Scientist: The starting design is an antibody Fv against very short patch repair endonuclease.

Target: MSQIKGRNTKPEVALRKSLWAMGFRHRIKNKLPGKPDFVYPSFKTVVFVDGCFWHRCPEHYQPPRTRAEFWENKISGNVNRDRKNDRLLKEQGWLVIRVWEHEIKESLADCAERLVAILSDRKAKYSPANGL

Starting design: VH: DVQLQESGPSLVKPSQTLSLTCSVTGDSIDDNVVSWIRKFPGNRLEYMGYVNKDGGTFYNPSLKSRISITRDTSKNQYYLDLNSVTTEDTATYYCANRKGRYWGQGTLVTVSA VL: DIVLTQSPATLSVTPGNSVSLSCRASQSAQAEFHWYQQKSHESPRLLIKYTRFKKSGIPSRFSGSGSGTDFTLSINSVETEDFGMYFCQQSLSYPKTFGGGTKLEIK

Folding the sequences together gives this model.
Amino acid sequence: MSQIKGRNTKPEVALRKSLWAMGFRHRIKNKLPGKPDFVYPSFKTVVFVDGCFWHRCPEHYQPPRTRAEFWENKISGNVNRDRKNDRLLKEQGWLVIRVWEHEIKESLADCAERLVAILSDRKAKYSPANGL
Amino acid sequence: DVQLQESGPSLVKPSQTLSLTCSVTGDSIDDNVVSWIRKFPGNRLEYMGYVNKDGGTFYNPSLKSRISITRDTSKNQYYLDLNSVTTEDTATYYCANRKGRYWGQGTLVTVSA
Amino acid sequence: DIVLTQSPATLSVTPGNSVSLSCRASQSAQAEFHWYQQKSHESPRLLIKYTRFKKSGIPSRFSGSGSGTDFTLSINSVETEDFGMYFCQQSLSYPKTFGGGTKLEIK
């Protein structure tokens, strides 16, 4: 059950609520690099939901041949800033997950399955003493 | 109820261009992204690339200068062109949707003098 | 490229017994790991997505597990229809890559 408000319905909200129902309780407010859309502080994991217009998603942009080439390609400031923020977060011990908005719109269930797999693995293996 | 079917020549001479067509029927390719994958003798699979609904492409760097993937939205067809083939391009070629839920039956292409 | 190494290359089993197929990645795939079955003269068939989620219609005897660089496909009580090739595939990094395959054959 959800009350849909015409202007405040976002793929991000649908995703994080689906994950919450599966036992992954997020926080939204944070001061982390790039200001992730939601976070799981207890096992240092952040989630970005990237919009196609701002982040040059593969469906609406010609992607580079490899992921490394994708990050080095001079396509937009948003892509370069995402790469820098990802590095900063990883250096601080955070796992960074990125999900395209269109992927959520295509299949919320598939995105939820993907993220549950990643989050479950991270939560099971995370130890503050290891800095994972 | 999505069906993909590859078509094209089964024999191509070295240095020529291999050209294949993927015909898609049914209305349920959710993302309208078609990938090409090939399986070499000896069971090695190689992801070749894709084309999306807006004509955007990705090509495996191993094939970059030789590969072109295009589409015709009016015919719901997707095309693979591979230039300057050698015998090492002999393989079974598949088209599939991006998530790998639907695959064509595959077509064996032999590159031989 | 993320290199996937499958082992064993061939696995002989008597129907009714259980098996595990291994796939090791050259670097972490962050659960972005999938398993395909390919029987003789057929196209690849998606079995498991995101390490452990069975595709709709896949028999309950199939399951997936693993994390990081080590991933496993398990088949509990192998049936005669299960013989064929099995491929792992990662989707974290482009190009997507496949393992070299494990042939499951009757003992």

H: and L: mark the heavy and light chains, each numbered sequentially, and target residues have no prefix. How does it sit?

Colleague: The structures and outcomes here all come from a prediction model, so real binding may differ. The light chain lies along a target helix. L:Tyr50 and L:Phe53 pack against the stretch from Asp110 to Ala117, L:Lys49 forms salt bridges with Asp110 and Glu113, and L:Glu32 pairs with Arg114. On the heavy chain, H:Lys99 also pairs with Asp110, H:Arg98 bridges to Glu59 and Glu106, and CDR-H2 rests against the segment from Pro58 to Arg65.

Scientist: H:Asp31, in CDR-H1, sits near the like charges of Glu59 and Glu106. How does H:Asp31Ser compare in predicted affinity with the reference, meaning the best design so far?

Colleague: It is predicted to match the reference closely. The serine finds no steady partner, and the pose shifts, with H:Tyr50 resting on Pro58 and L:Tyr94 hydrogen-bonding to Glu59. Any repulsion from the aspartate apparently costs little. The starting design remains the reference.

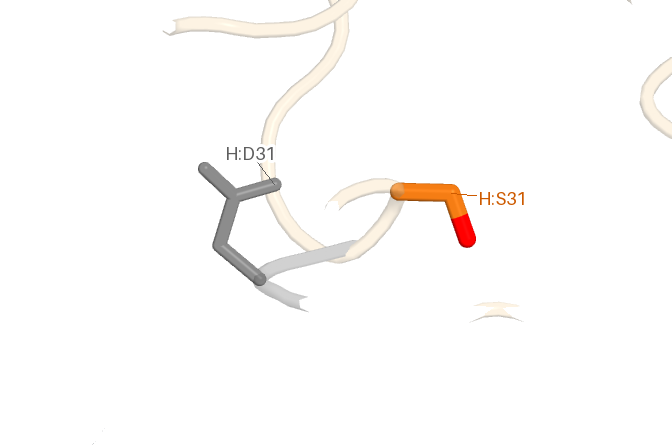
H:Asp31Ser, with the old binder laid onto the new pose, the old side chain gray and the new one orange; target residues would be blue, but none is near enough to draw. Here and below, any dashes link polar atoms that lie close in one sampled model; only those that persist from model to model count as bonds in the text.

Scientist: H:Gly100 in CDR-H3 has no lasting contact, and L:Leu92 in CDR-L3 only grazes Arg67. Is H:Gly100Thr/L:Leu92Tyr expected to be positive, negative or null for affinity?

Colleague: Null, most likely, so neither mutation is kept. Neither new side chain engages the target. The pose moves, H:Tyr50 meets Glu59, and H:Arg101 replaces H:Lys99 in the salt bridge to Asp110, which may be an even trade.

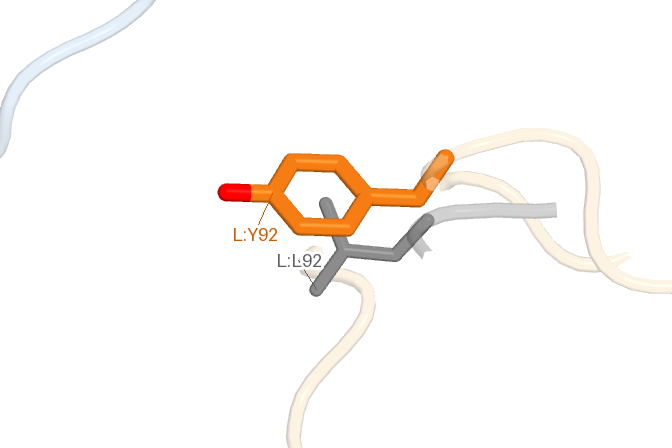
L:Leu92Tyr in close-up, with no target residue near enough to draw.

Scientist: H:Asp54 in CDR-H2 just brushes Glu59 and His60. Which is predicted to bind more strongly, H:Asp54Glu or the reference?

Colleague: Neither; they look equivalent in the model. The glutamate makes a backbone hydrogen bond with Gln62, and H:Tyr50 picks up Pro58. Such bonds may gain little over bonds to water. The reference stands.

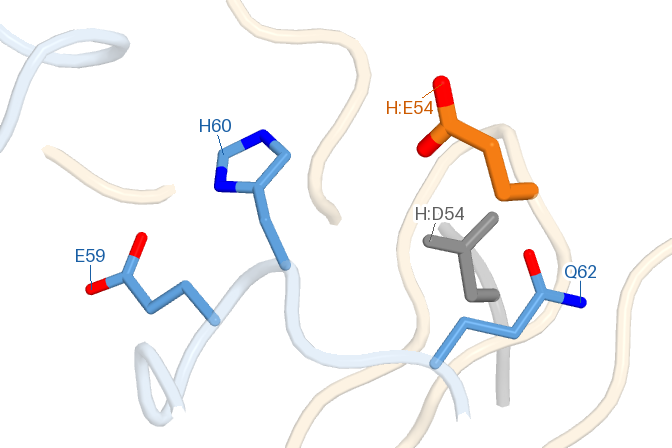
H:Asp54Glu beside target Glu59, His60 and Gln62.

Scientist: H:Phe58, in the same loop, lies against Arg65. Would you label H:Phe58Trp a predicted gain, loss or neutral?

Colleague: Neutral, by the prediction, and it is not kept. The tryptophan holds no steady contact, so the packing against Arg65 seems dispensable.

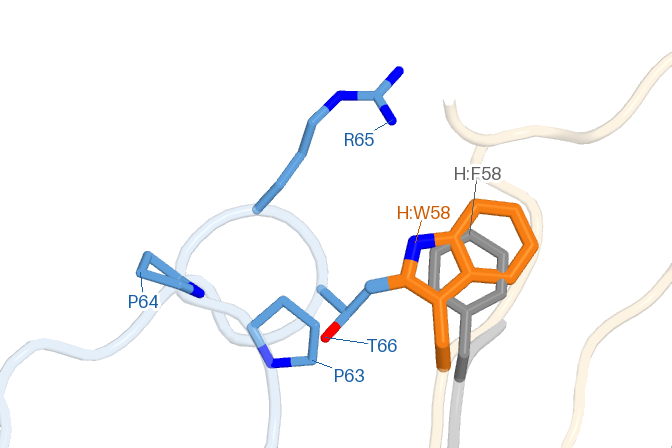
H:Phe58Trp near the target segment from Pro63 to Thr66.

Scientist: L:Glu32 in CDR-L1 both packs against Arg114 and forms a salt bridge with it. With L:Glu32Tyr, would the modelled binder hold on more firmly?

Colleague: No, it is expected to hold less firmly, and the glutamate stays. The model cannot place this mutant with confidence, so its contacts are unclear. The lost charge pair or the bulk of the ring could be responsible.

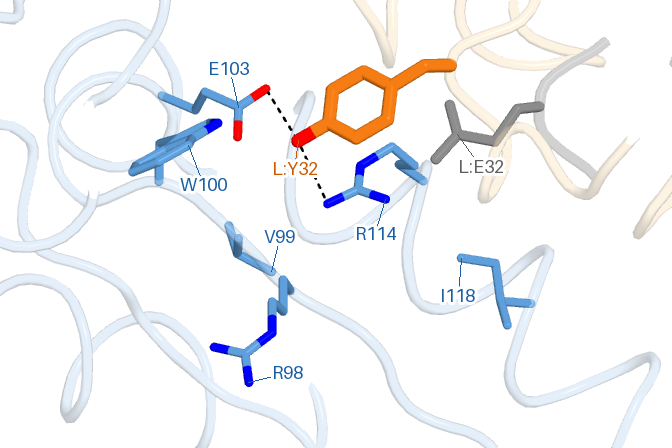
L:Glu32Tyr with nearby target residues, including Trp100, Arg114 and Ile118.

Scientist: L:Gln30, also in CDR-L1, makes only glancing contact with Leu95 and Ile118. Is L:Gln30Leu predicted to bind more tightly or more loosely?

Colleague: More tightly, in the prediction, and it becomes the reference. The new leucine packs against Leu95, on a target strand. A hydrocarbon side chain probably suits that nonpolar spot better than an amide, which prefers water or a hydrogen-bond partner. The pose also shifts: H:Val33 meets Glu59, H:Asn52 meets Pro58, and L:Arg52 loses its hydrogen bond to Ser120.

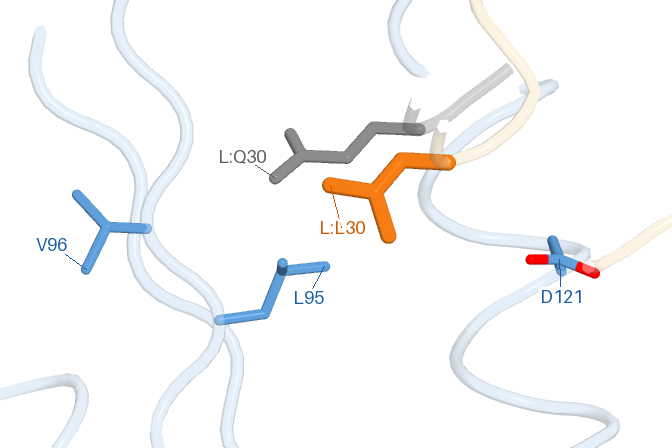
L:Gln30Leu beside target Leu95, Val96 and Asp121.

Scientist: Now L:Leu30 rests on Leu95, while L:Phe53 in CDR-L2 covers Glu113 and Val116. How does L:Leu30Phe/L:Phe53Leu compare in computed affinity?

Colleague: It is predicted to fall far short of the reference, and both mutations are dropped. No reliable pose emerges. The swap keeps both sites hydrophobic, which suggests that shape matters too, but either mutation could be to blame.

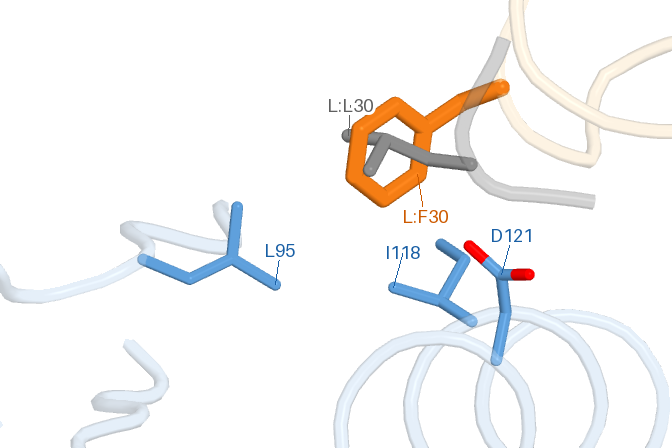
L:Leu30Phe near target Leu95, Ile118 and Asp121.

Scientist: In the current reference, L:Glu32 pairs with Arg114 and leans on Ile118. How do you rate the predicted effect of L:Glu32Leu?

Colleague: Positive, most likely, and it is carried forward with L:Leu30. The leucine packs against both Arg114 and Ile118. Elsewhere, H:Lys99 adds packing on Asp110 and H:Asn52 leaves Pro58. So the salt bridge at position 32 is not essential. Arginine has a hydrocarbon stem below its charged tip, and together with isoleucine it plausibly offers a surface better suited to leucine than to a carboxylate.

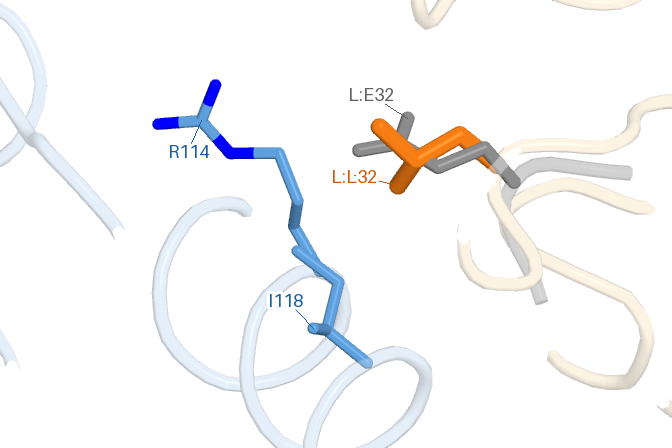
L:Glu32Leu beside target Arg114 and Ile118.

Scientist: With L:Leu32 sitting against Arg114 and Ile118, which ranks higher in predicted binding, L:Leu32Tyr or the reference?

Colleague: The reference is predicted to bind far more strongly, so leucine stays. Once again, tyrosine here leaves the model without a dependable pose. Since glutamate is tolerated and leucine is favored, the likely trouble is fitting a long, rigid ring into this site.

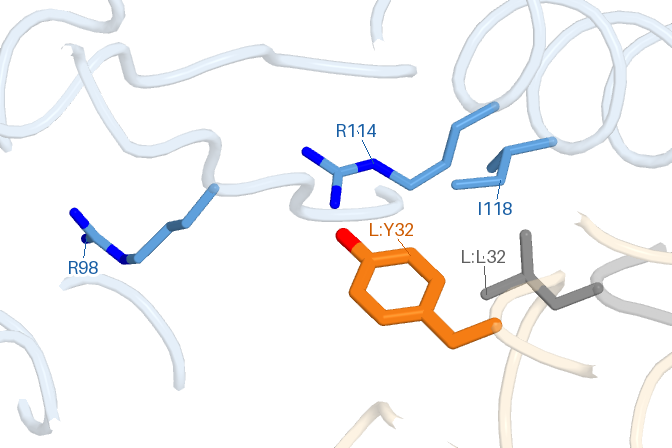
L:Leu32Tyr near target Arg98, Arg114 and Ile118.

Scientist: H:Asn52 in CDR-H2 began against Pro58 and Glu59, but now has no stable contact. Is H:Asn52Phe a computed gain, loss or neutral?

Colleague: A predicted loss, and it is set aside. The ring does reach Trp71, but the pose shifts. That move may cost more than the aromatic packing returns, though the contacts alone do not explain the result.

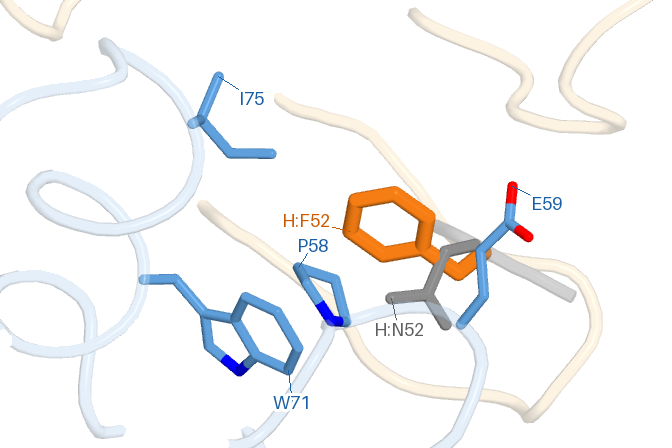
H:Asn52Phe near target Pro58, Glu59, Trp71 and Ile75, with the old binder laid onto the new pose.

Scientist: L:Tyr50 in CDR-L2 hydrogen-bonds to Asp110 and packs against Asp110, Glu113 and Arg114. Would L:Tyr50Trp give a firmer hold in the model?

Colleague: No, a much weaker one is predicted, and tyrosine is retained. Tryptophan keeps a hydrogen bond to Asp110 and still lies on Glu113 and Arg114. However, it no longer packs against Asp110, and L:Leu30 loses a contact with Ile118. Those are modest changes for so large a drop. Perhaps the wider ring seats poorly on the helix and disturbs CDR-L1.

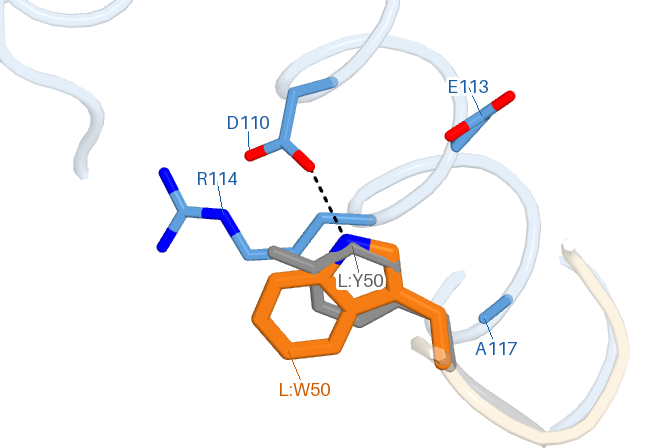
L:Tyr50Trp beside target Asp110, Glu113, Arg114 and Ala117.

Scientist: H:Lys99 in CDR-H3 packs against Asp110 and pairs with its charge, while L:Phe53 now covers Met22, Glu113 and Val116. Is H:Lys99Leu/L:Phe53Arg expected to bind more tightly or more loosely?

Colleague: Much more loosely, according to the model, so neither is kept. The leucine still touches Asp110 but cannot form a salt bridge. The arginine pairs with Glu113 but gives up the packing on Met22 and Val116. In the shifted pose, Asp110 also loses its bonds to L:Lys49 and L:Tyr50, and the like charge of H:Asp31 comes near it. New contacts from CDR-H2 to Glu59 and Glu106 evidently do not compensate. Stripping Asp110 of its polar partners and uncovering the nonpolar patch could both matter, and this mutant cannot separate them.

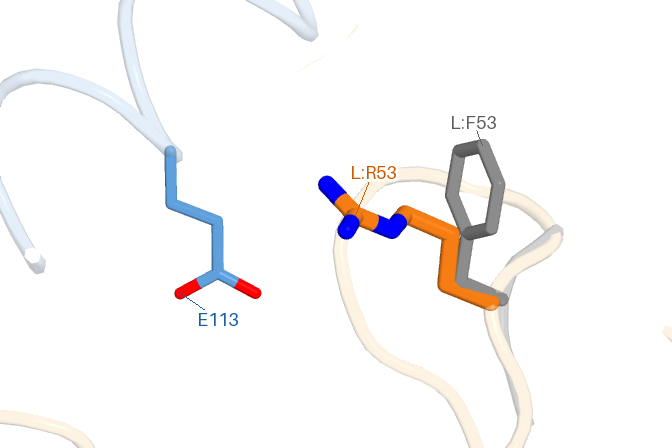
L:Phe53Arg beside target Glu113, with the old binder laid onto the new pose.

Scientist: H:Phe58 has by now no steady contact, and L:Ala31 in CDR-L1 sits against Ala117 and Asp121. How does H:Phe58Thr/L:Ala31Gly compare in predicted affinity?

Colleague: It is predicted to outperform the reference and takes its place, with both mutations kept. The threonine has no lasting contact, the glycine only skims Ala117 and Asp121, and the pose shifts. These contacts do not explain the gain. Glycine might let the loop settle differently against the helix, but neither mutation can be credited alone.

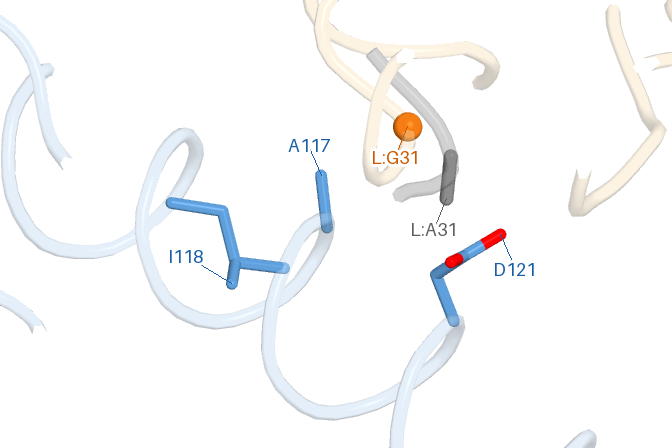
L:Ala31Gly near target Ala117, Ile118 and Asp121.

Scientist: L:Phe53 still lies over Met22, Glu113 and Val116. Would you rate L:Phe53His positive, negative or null for computed affinity?

Colleague: Strongly negative, most likely, so phenylalanine stays. Histidine packs against Glu113 and hydrogen-bonds to it, but leaves Met22 and Val116. The pose shifts, L:Tyr50 gains Ala117, and H:Lys99 loses its salt bridge to Asp110. This mutant isolates position 53, and suggests that a polar bond cannot replace a large nonpolar ring on that patch. The leucine and arginine double mutants fit that reading.

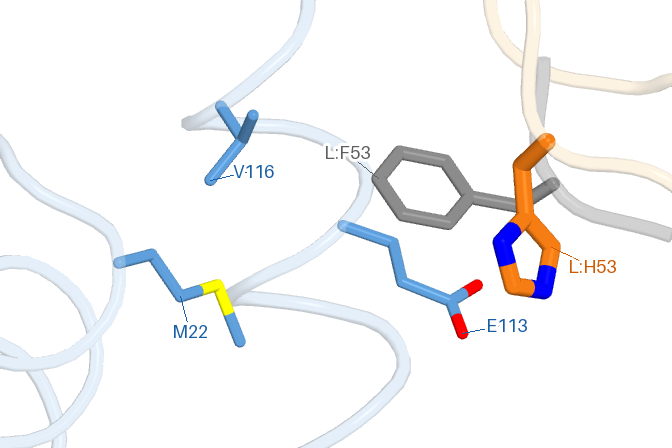
L:Phe53His beside target Met22, Glu113 and Val116.

Scientist: H:Asn32 in CDR-H1 has no regular partner on the target. Which is expected to bind more strongly, H:Asn32Asp or the reference?

Colleague: Neither; the predictions look equivalent, and the reference is unchanged. The pose moves, but the aspartate also finds no partner, so its charge probably has little to act on.

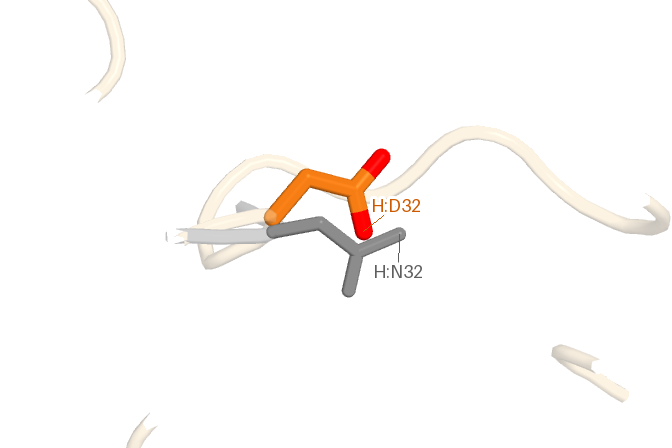
H:Asn32Asp in close-up, with no target residue near enough to draw.

Scientist: Which design comes out best overall?

Colleague: The one carrying H:Phe58Thr/L:Gln30Leu/L:Ala31Gly/L:Glu32Leu. It is predicted to bind far better than the start, with moderate confidence in the interface.

Final design: VH: DVQLQESGPSLVKPSQTLSLTCSVTGDSIDDNVVSWIRKFPGNRLEYMGYVNKDGGTTYNPSLKSRISITRDTSKNQYYLDLNSVTTEDTATYYCANRKGRYWGQGTLVTVSA VL: DIVLTQSPATLSVTPGNSVSLSCRASQSALGLFHWYQQKSHESPRLLIKYTRFKKSGIPSRFSGSGSGTDFTLSINSVETEDFGMYFCQQSLSYPKTFGGGTKLEIK

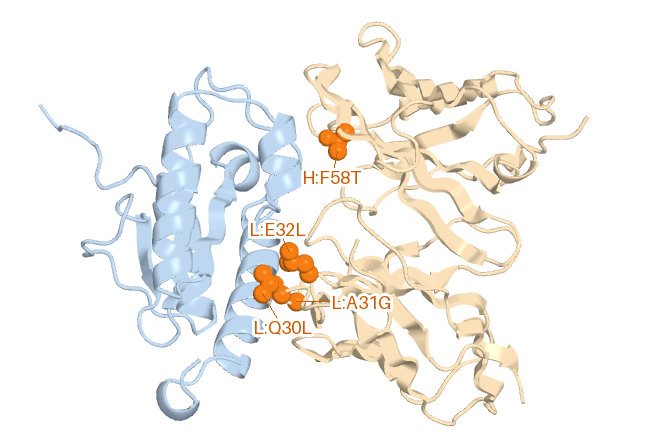
The final complex, with the target pale blue, the binder pale orange and the side chains that differ from the start as orange spheres.

Scientist: What does this target want from a binder?

Colleague: The predictions favor a grip on the helical face from Asp110 to Asp121, made mainly by the light chain. Its acidic residues suit positive partners, with L:Lys49 bridging to Asp110 and Glu113, and H:Lys99 to Asp110, although neither lysine is changed on its own. L:Tyr50 supplies a hydroxyl for Asp110 and a ring for Glu113 and Arg114, while L:Phe53 supplies a nonpolar ring for Met22 and Val116.

In CDR-L1, the predictions favor leucine at L:32, against Ile118, and at L:30, though its Leu95 contact does not stand out in the final complex. Glycine at L:31 and threonine at H:58 have support only as a pair.

They argue against tyrosine at L:32, tryptophan at L:50, phenylalanine at H:52, and trading L:Phe53 for a polar side chain. The other single mutations in CDR-H1 and CDR-H2 make little predicted difference. Overall, they favor snug nonpolar packing beside well-matched charges over extra bulk or an added polar bond.